The target is a tail fiber assembly protein from the Citrobacter freundii complex.

Target sequence, possibly one domain of the protein: IKPDDNGYPVASEPVIDYVATAEAERTSRMSVATLRINNLVEAQDDGDIADAELAELTTLREYRTKLRRLDVSNAPDVEWPAYPA

Starting minibinder sequence: HRDEELEILREFIERQFDFYREALGDDPEEFEQHRDFLYDFFYRRYPGYARYLFRFFFYFRYDFLQ

Structure prediction before any mutation:
């Protein structure tokens, strides 16, 4: 007698690696911030940057530095800095 | 169990999509680039959940982007 499984039995499910997942989350958030920073730097280089955009550039650089220094070893208990408005 | 792990993954993905909505606005090309990077990470790390991951990443995007 053979059992007939219509789906594959899942022999092993991975344990959630909270630290690795938090590392990916930090990388993704830094990538998003870097994209906006680069666009603002291009506007600055072109002489086409408003005062509000200069302030935004400053706060985004601070945000990215907070992400870089963030200790994710206690994932999932990570206090993510808020994205600057 | 599997349901708990799927819920953890779903919550992580929803949190990241909330971040993308906040940070990227309504730029669909930039959203798709970052979503695809994150999908590749999860697909490679959790291949046993591949069908669920595809649904989490690709069926949510319109509802969260507004």
């Amino acid at each position: 007698i053979k059992p007939d499984d219509n789906g594959y039995p899942v022999a092993s499910e991975p344990v959630i690696d909270y630290v690795a997942t938090a590392e990916a989350e930090r990388t993704s958030r830094m990538s998003v911030a870097t994209l906006r920073i680069n666009n603002l730097v291009e506007a600055q280089d072109d002489g086409d940057i408003a005062d509000a955009e200069l302030a935004e550039l400053t706060t985004l650089r601070e945000y990215r530095t907070k992400l870089r220094r963030l200790d994710v070893s206690n994932a999932p208990d990570v206090e993510w800095p808020a994205y600057p408005a | 169990h599997r349901d708990e792990e799927l819920e953890i993954l779903r919550e992580f993905i929803e949190r990241q999509f909330d971040f993308y909505r906040e940070a990227l606005g309504d730029d669909p090309e930039e959203f798709e680039q970052h979503r695809d990077f994150l999908y590749d990470f999860f697909y490679r790390r959790y291949p046993g959940y591949a069908r669920y991951l595809f649904r989490f990443f690709f069926y949510f995007r319109y509802d969260f982007l507004q």

Every structure and every effect on binding described here is predicted by computation, not measured.

The first variant carries E7R and I8F, and is predicted to bind better than the starting design. In the binder's first helix, I8 meets only target Y18, whereas F8 reaches target I16, Y18, T21 and P76. Position 7 has no lasting contact before or after, so the ring's wider coverage of a largely nonpolar patch is the likelier cause, though neither substitution is tested alone. Both are kept, and this variant becomes the incumbent, the best design so far, on which the next variant is built and against which it is judged.

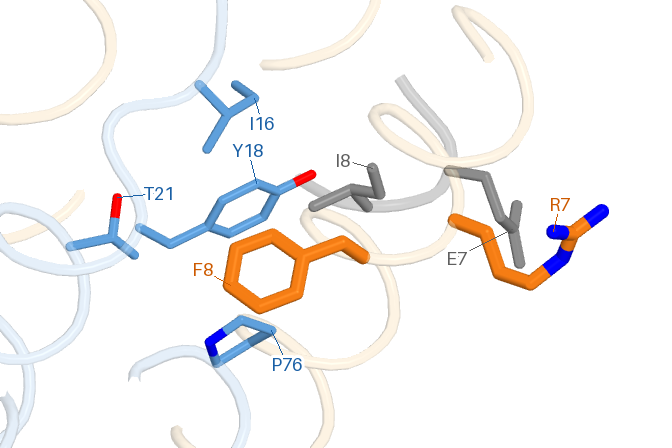
I8F and E7R with target I16, Y18, T21 and P76; old side chains are gray, new ones orange and target residues blue. Throughout, dashed lines are the polar contacts of just the one model drawn; the description keeps to bonds found in a majority of the models.

Combining E22D with F41V gives a predicted loss. F41, in the binder's second helix, lies across target A20, T21 and A24, while valine only grazes A24. Such small target residues probably need a longer side chain to reach them. The shorter D22 also gives up a faint contact with target Y83. The incumbent stays.

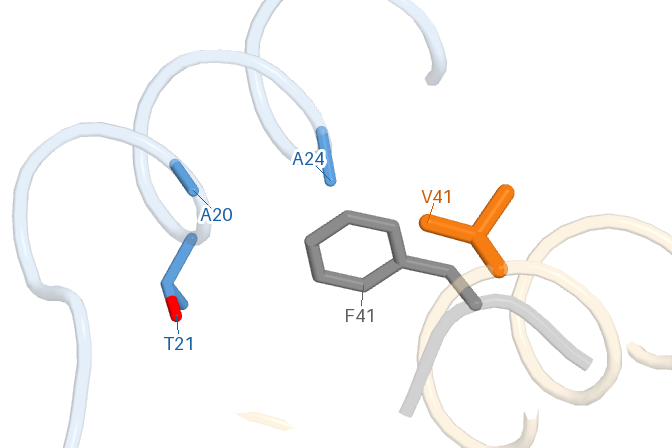
F41V beside target A20, T21 and A24.

E5I together with R45W is expected to reduce affinity. Binder position 5 rests against target I16 either way. At position 45, a salt bridge to target D17 gives way to a ring lying against D17 and A20. Elsewhere, binder F8 loses target P76 and binder L9 loses target I16, so the added hydrophobic bulk may disturb existing packing. Neither substitution is kept.

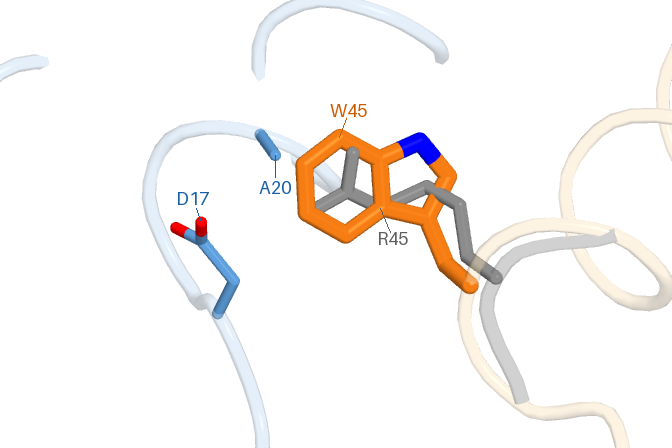
R45W beside target D17 and A20.

With R15H and Y46R, the predicted loss is large. This variant cannot be placed reliably on the target, so only the old contacts are informative. Binder R15 forms a salt bridge with target E25. Binder Y46, in a loop, leans on target I16 and hydrogen bonds to T21 and the backbone of D17. Histidine is shorter than arginine and mostly neutral, and arginine cannot copy tyrosine's ring and hydroxyl, so either substitution could be costly.

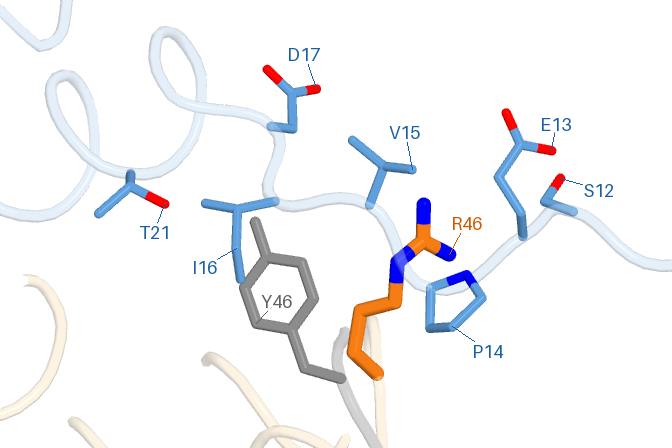
Y46R, overlaid on the incumbent's pose, with the target stretch from S12 to D17 and T21.

The variant with F12Y and Y49L is predicted to bind worse. Binder Y12 keeps the phenylalanine's contacts with target T21 and E25 and adds hydrogen bonding to their backbone, but binder Y46 loses its hydrogen bond to T21. Loop position 49 trades a light touch on target I16 for contact with E13. A new hydrogen bond need not be a net benefit when another disappears nearby.

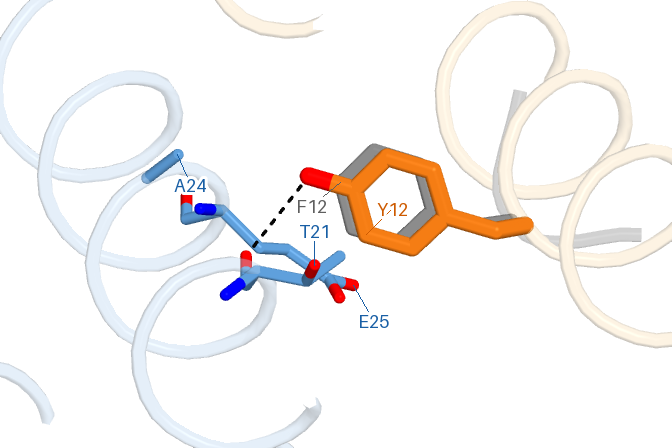
F12Y beside target T21, A24 and E25.

F8L paired with Y20F is predicted to impair binding. Of the patch that binder F8 covers, leucine only brushes target Y18. Binder F20 stays against target S28 and V32, but without a hydroxyl it cannot hydrogen bond to S28. Each substitution removes a plausibly useful interaction, and their costs cannot be separated.

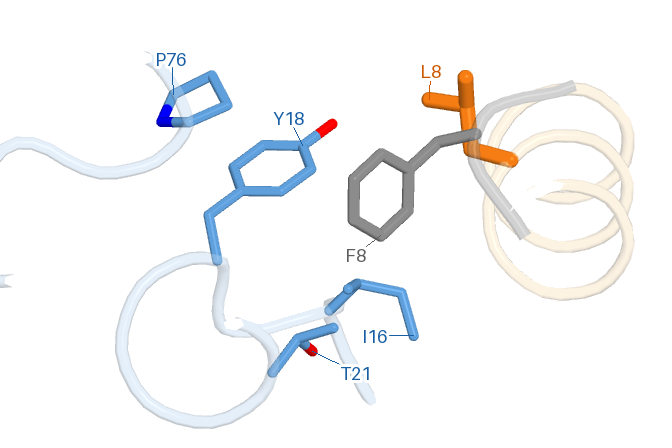
F8L with target I16, Y18, T21 and P76.

Introducing F8R and Q16F is expected to reduce affinity sharply. No trustworthy model of the complex emerges. Arginine would bring a charge to the mostly nonpolar patch around target I16 and Y18, while phenylalanine would put a bulky ring where binder Q16 meets the acidic target E25. Both look like chemical mismatches.

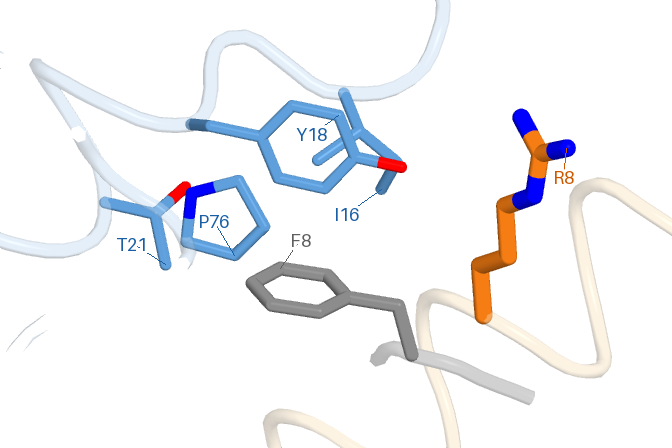
F8R with target I16, Y18, T21 and P76.

For F8Q with F19M, the result is a large predicted loss. The new contacts are unknown because the binder's placement is uncertain. In the incumbent, F19 of the first helix sits against target R29, V32 and Y83, where a flat ring can meet arginine, aliphatic and aromatic surfaces together. The variant thus removes two rings that probably anchor separate parts of that helix.

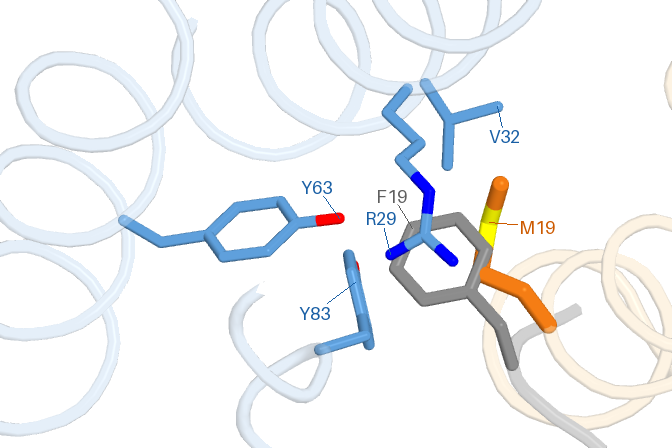
F19M among target R29, V32, Y63 and Y83.

F8K and F19I change the same two binder positions, and the variant is predicted to bind far worse. Again there is no dependable bound structure. Lysine adds charge at position 8, and isoleucine, though hydrophobic, lacks the reach and flat face of F19. Either could explain the result.

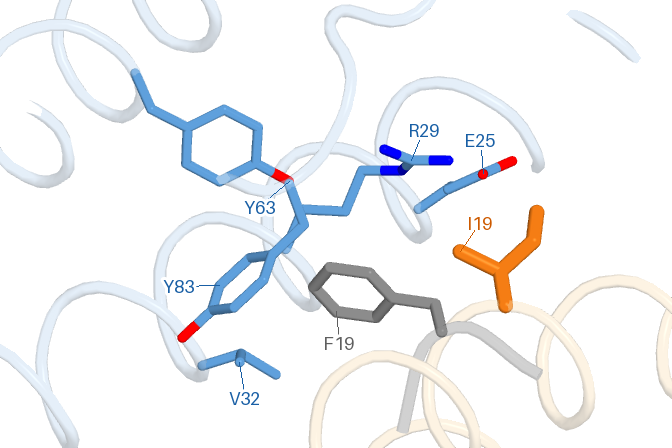
F19I with target E25, R29, V32, Y63 and Y83.

Substituting F12M and F42H brings a predicted loss. Binder M12 retains target T21 but not E25, and H42 loses the contact that F42 makes with T21. Some contacts appear elsewhere, but the second helix also loses those from E30, H34 and R45 to target L35, S31 and D17, respectively. That helix may be less well seated.

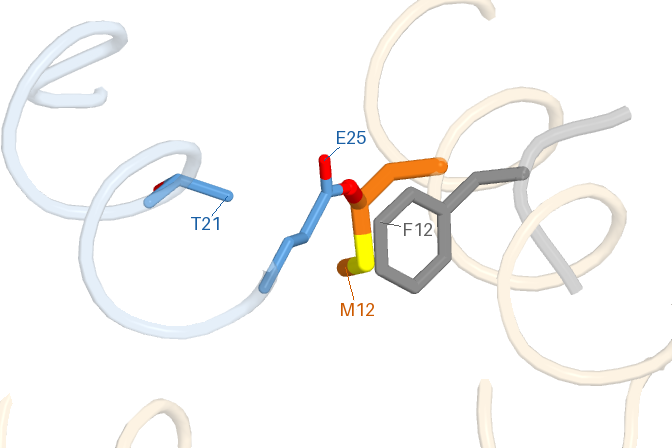
F12M beside target T21 and E25.

H34N with F41M is predicted to impair binding. Binder H34 hydrogen bonds to target S31 and touches V32, and the smaller asparagine holds neither. M41 only skims target A24, where the ring covered A20, T21 and A24. Binder L24, E30 and F37 lose contacts too, which suggests a loosening beyond the substituted sites.

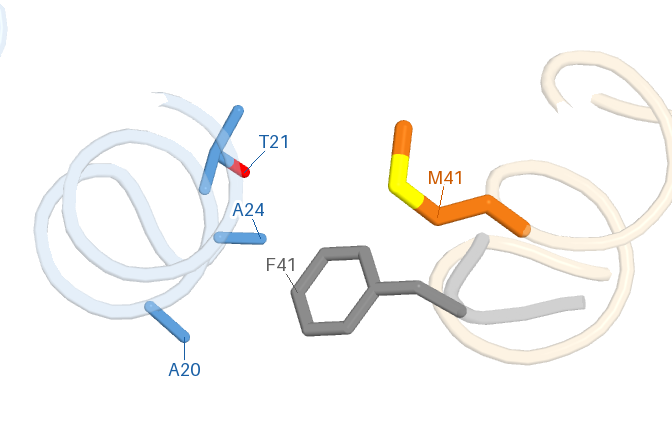
F41M beside target A20, T21 and A24.

The pair F19Q and R45D is expected to reduce affinity greatly. The complex cannot be modelled with confidence, but the old contacts suggest two reasons. Glutamine replaces a ring that rests on target R29, V32 and Y83, and aspartate puts a negative charge where binder R45 paired with the negative target D17.

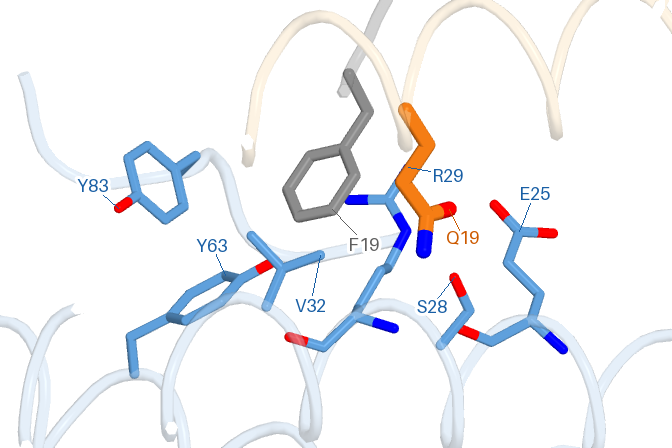
F19Q, overlaid on the incumbent's pose, with target E25, S28, R29, V32, Y63 and Y83.

A variant carrying F8W and R15F is predicted to bind worse. Binder W8 contacts target I16, Y18 and T21 but misses P76, so the larger ring reaches no more of the patch. F15 lies against target R29, which removes the close approach of two positive charges but also the salt bridge to target E25. That trade may be unfavorable.

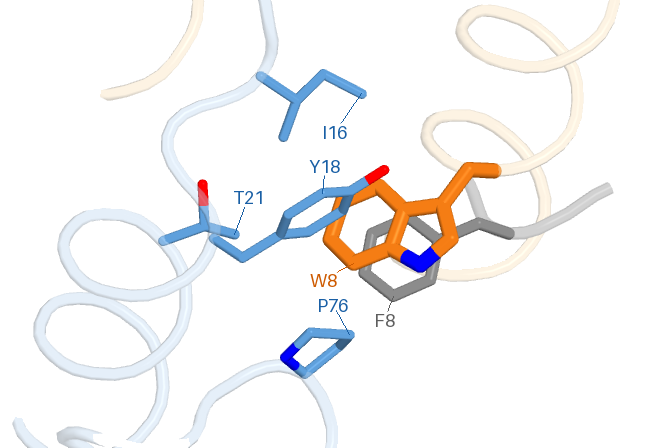
F8W with target I16, Y18, T21 and P76.

Putting F12Y and R15F together produces a large predicted loss. No reliable bound arrangement is found. Each substitution has appeared in a milder loss with a different partner. Since binder F12 and R15 both contact target E25, changing them at once may disrupt that part of the interface more severely.

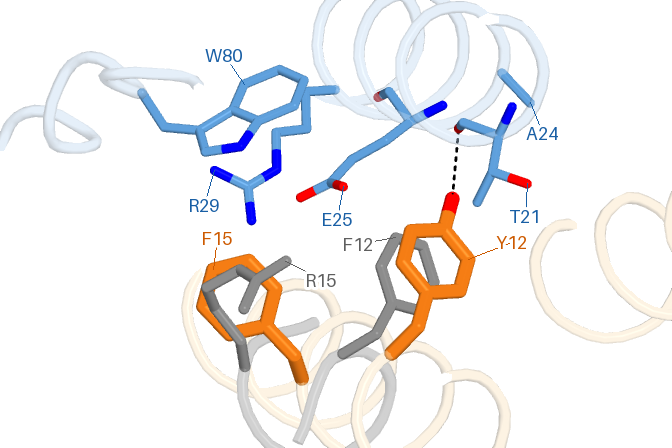
F12Y and R15F with target T21, A24, E25, R29 and W80.

E22Q plus L24V is expected to reduce affinity. Binder position 22 remains at the fringe of target Y83, while shortening L24 to valine leaves little of its contact with target V32. Binder H34 also loses its hydrogen bond to target S31. Thinner packing around V32 is a plausible explanation.

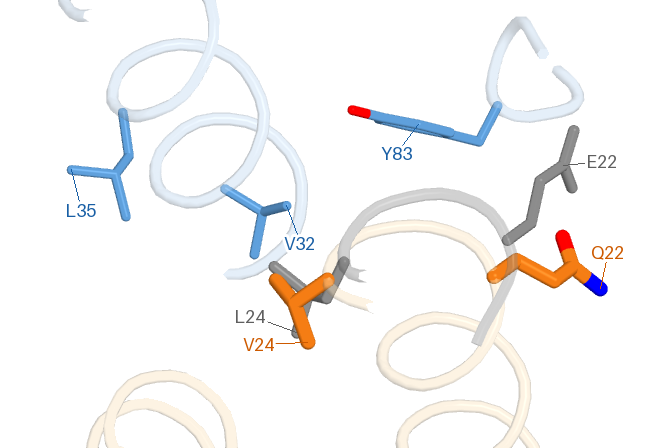
L24V and E22Q with target V32, L35 and Y83.

With E5L and F41M, the binder is predicted to bind worse. L5 adds target P14 to its contact with I16, but M41 keeps only target A24. As in the E5I variant, binder F8 loses target P76 and binder L9 loses target I16. A hydrophobic residue at position 5 may unsettle its neighbors, although neither variant isolates that effect. The incumbent is still the E7R, I8F design.

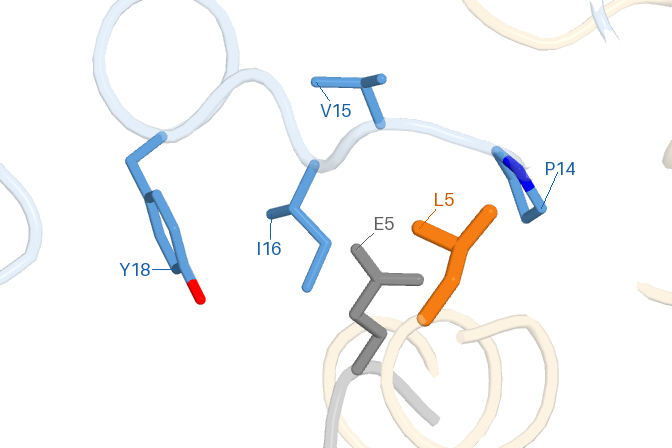
E5L with target P14, V15, I16 and Y18.

F12V combined with R45Q yields a large predicted gain. Binder V12 contacts target T21 and E25, as phenylalanine did, with much less bulk. Q45 gives up the salt bridge and only lightly meets target D17 and A20. The contacts do not explain so large a gain. A compact residue at position 12 may let the helices settle more comfortably, but the credit belongs to the pair. Both substitutions pass into the new incumbent.

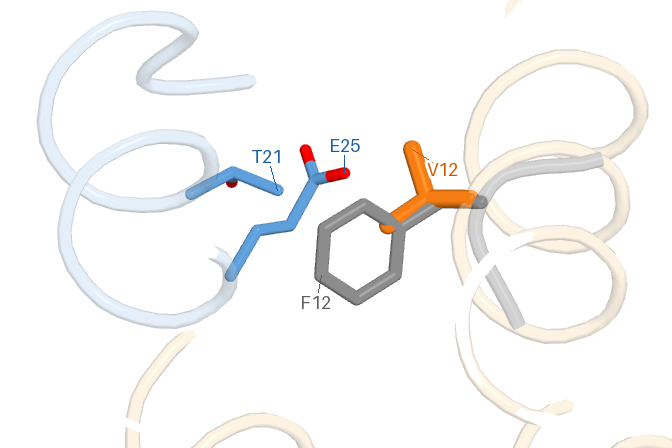
F12V beside target T21 and E25.

On this background, V12H and F19I are predicted to impair binding severely. The variant has no well-defined position on the target. Histidine puts a polar ring where the compact valine faces target T21 and E25, and isoleucine again removes the ring facing target R29, V32 and Y83. Neither is carried forward.

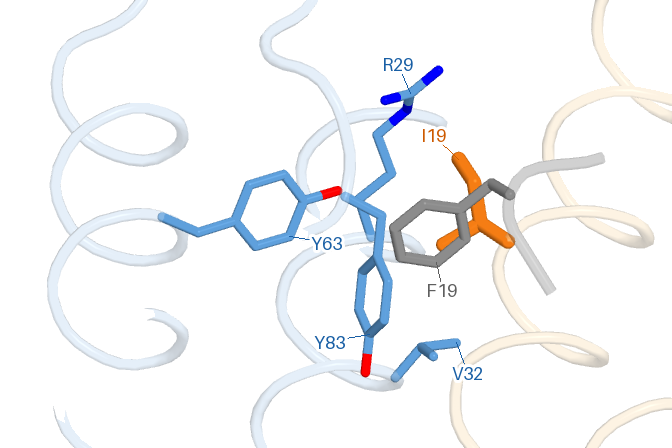
F19I among target R29, V32, Y63 and Y83.

E5D with F41M is expected to enhance affinity. Binder D5 keeps both the negative charge and the contact with target I16. M41 meets target A24 and T27 in place of A20, T21 and A24, while binder F8, F42 and Q45 gain contact with target T21, A24 and A20, respectively. F41M appeared earlier in two predicted losses, so its value may depend on its partner substitution or on having V12 and Q45 present. Both substitutions are kept.

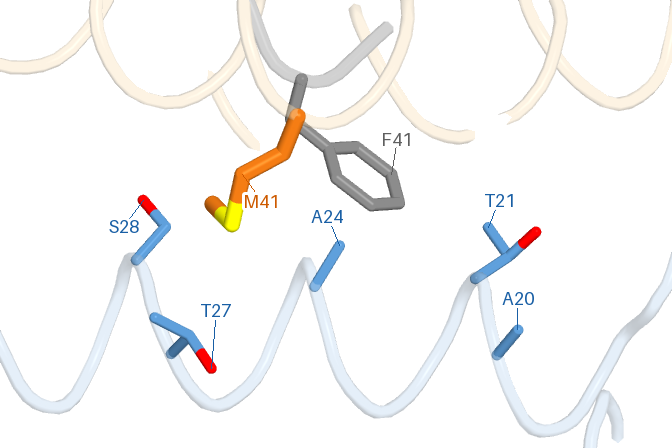
F41M with target A20, T21, A24, T27 and S28.

This last incumbent is the best design overall. It carries E5D, E7R, I8F, F12V, F41M and R45Q, and is predicted to bind far better than the starting design.

Final sequence: HRDEDLRFLREVIERQFDFYREALGDDPEEFEQHRDFLYDMFYRQYPGYARYLFRFFFYFRYDFLQ

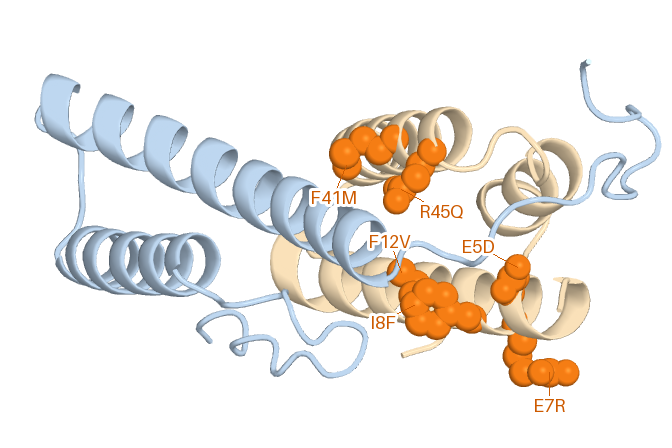
The final complex, with the target pale blue, the binder pale orange and side chains that differ from the start as orange spheres.

For this target, the predictions favor two phenylalanines on the binder's first helix: F8 over target I16, Y18, T21 and P76, and F19 against target R29, V32 and Y83. Between them, the favored design has a compact V12 facing target T21 and E25, with R15 forming a salt bridge to E25. Binder Q16 and Y20 supply hydrogen bonds around target S28, and binder Y46 combines packing on target I16 with hydrogen bonds to T21 and the D17 backbone. Binder L24 and H34 cover target V32, while long hydrophobic side chains at binder positions 41 and 42 reach the small residues around target A24. At the edge, an acidic residue at binder position 5 and glutamine at 45 fit well, and the salt bridge to target D17 appears dispensable.

Because the substitutions come in pairs, these preferences are inferences. The predictions most strongly disfavor variants that put a polar or charged residue at binder position 8, replace F19, or change R15 along with F12 or Y46. They also argue against shortening binder positions 24 and 41 to valine, and against adding hydrophobic bulk at positions 5 and 45 merely to gain contact.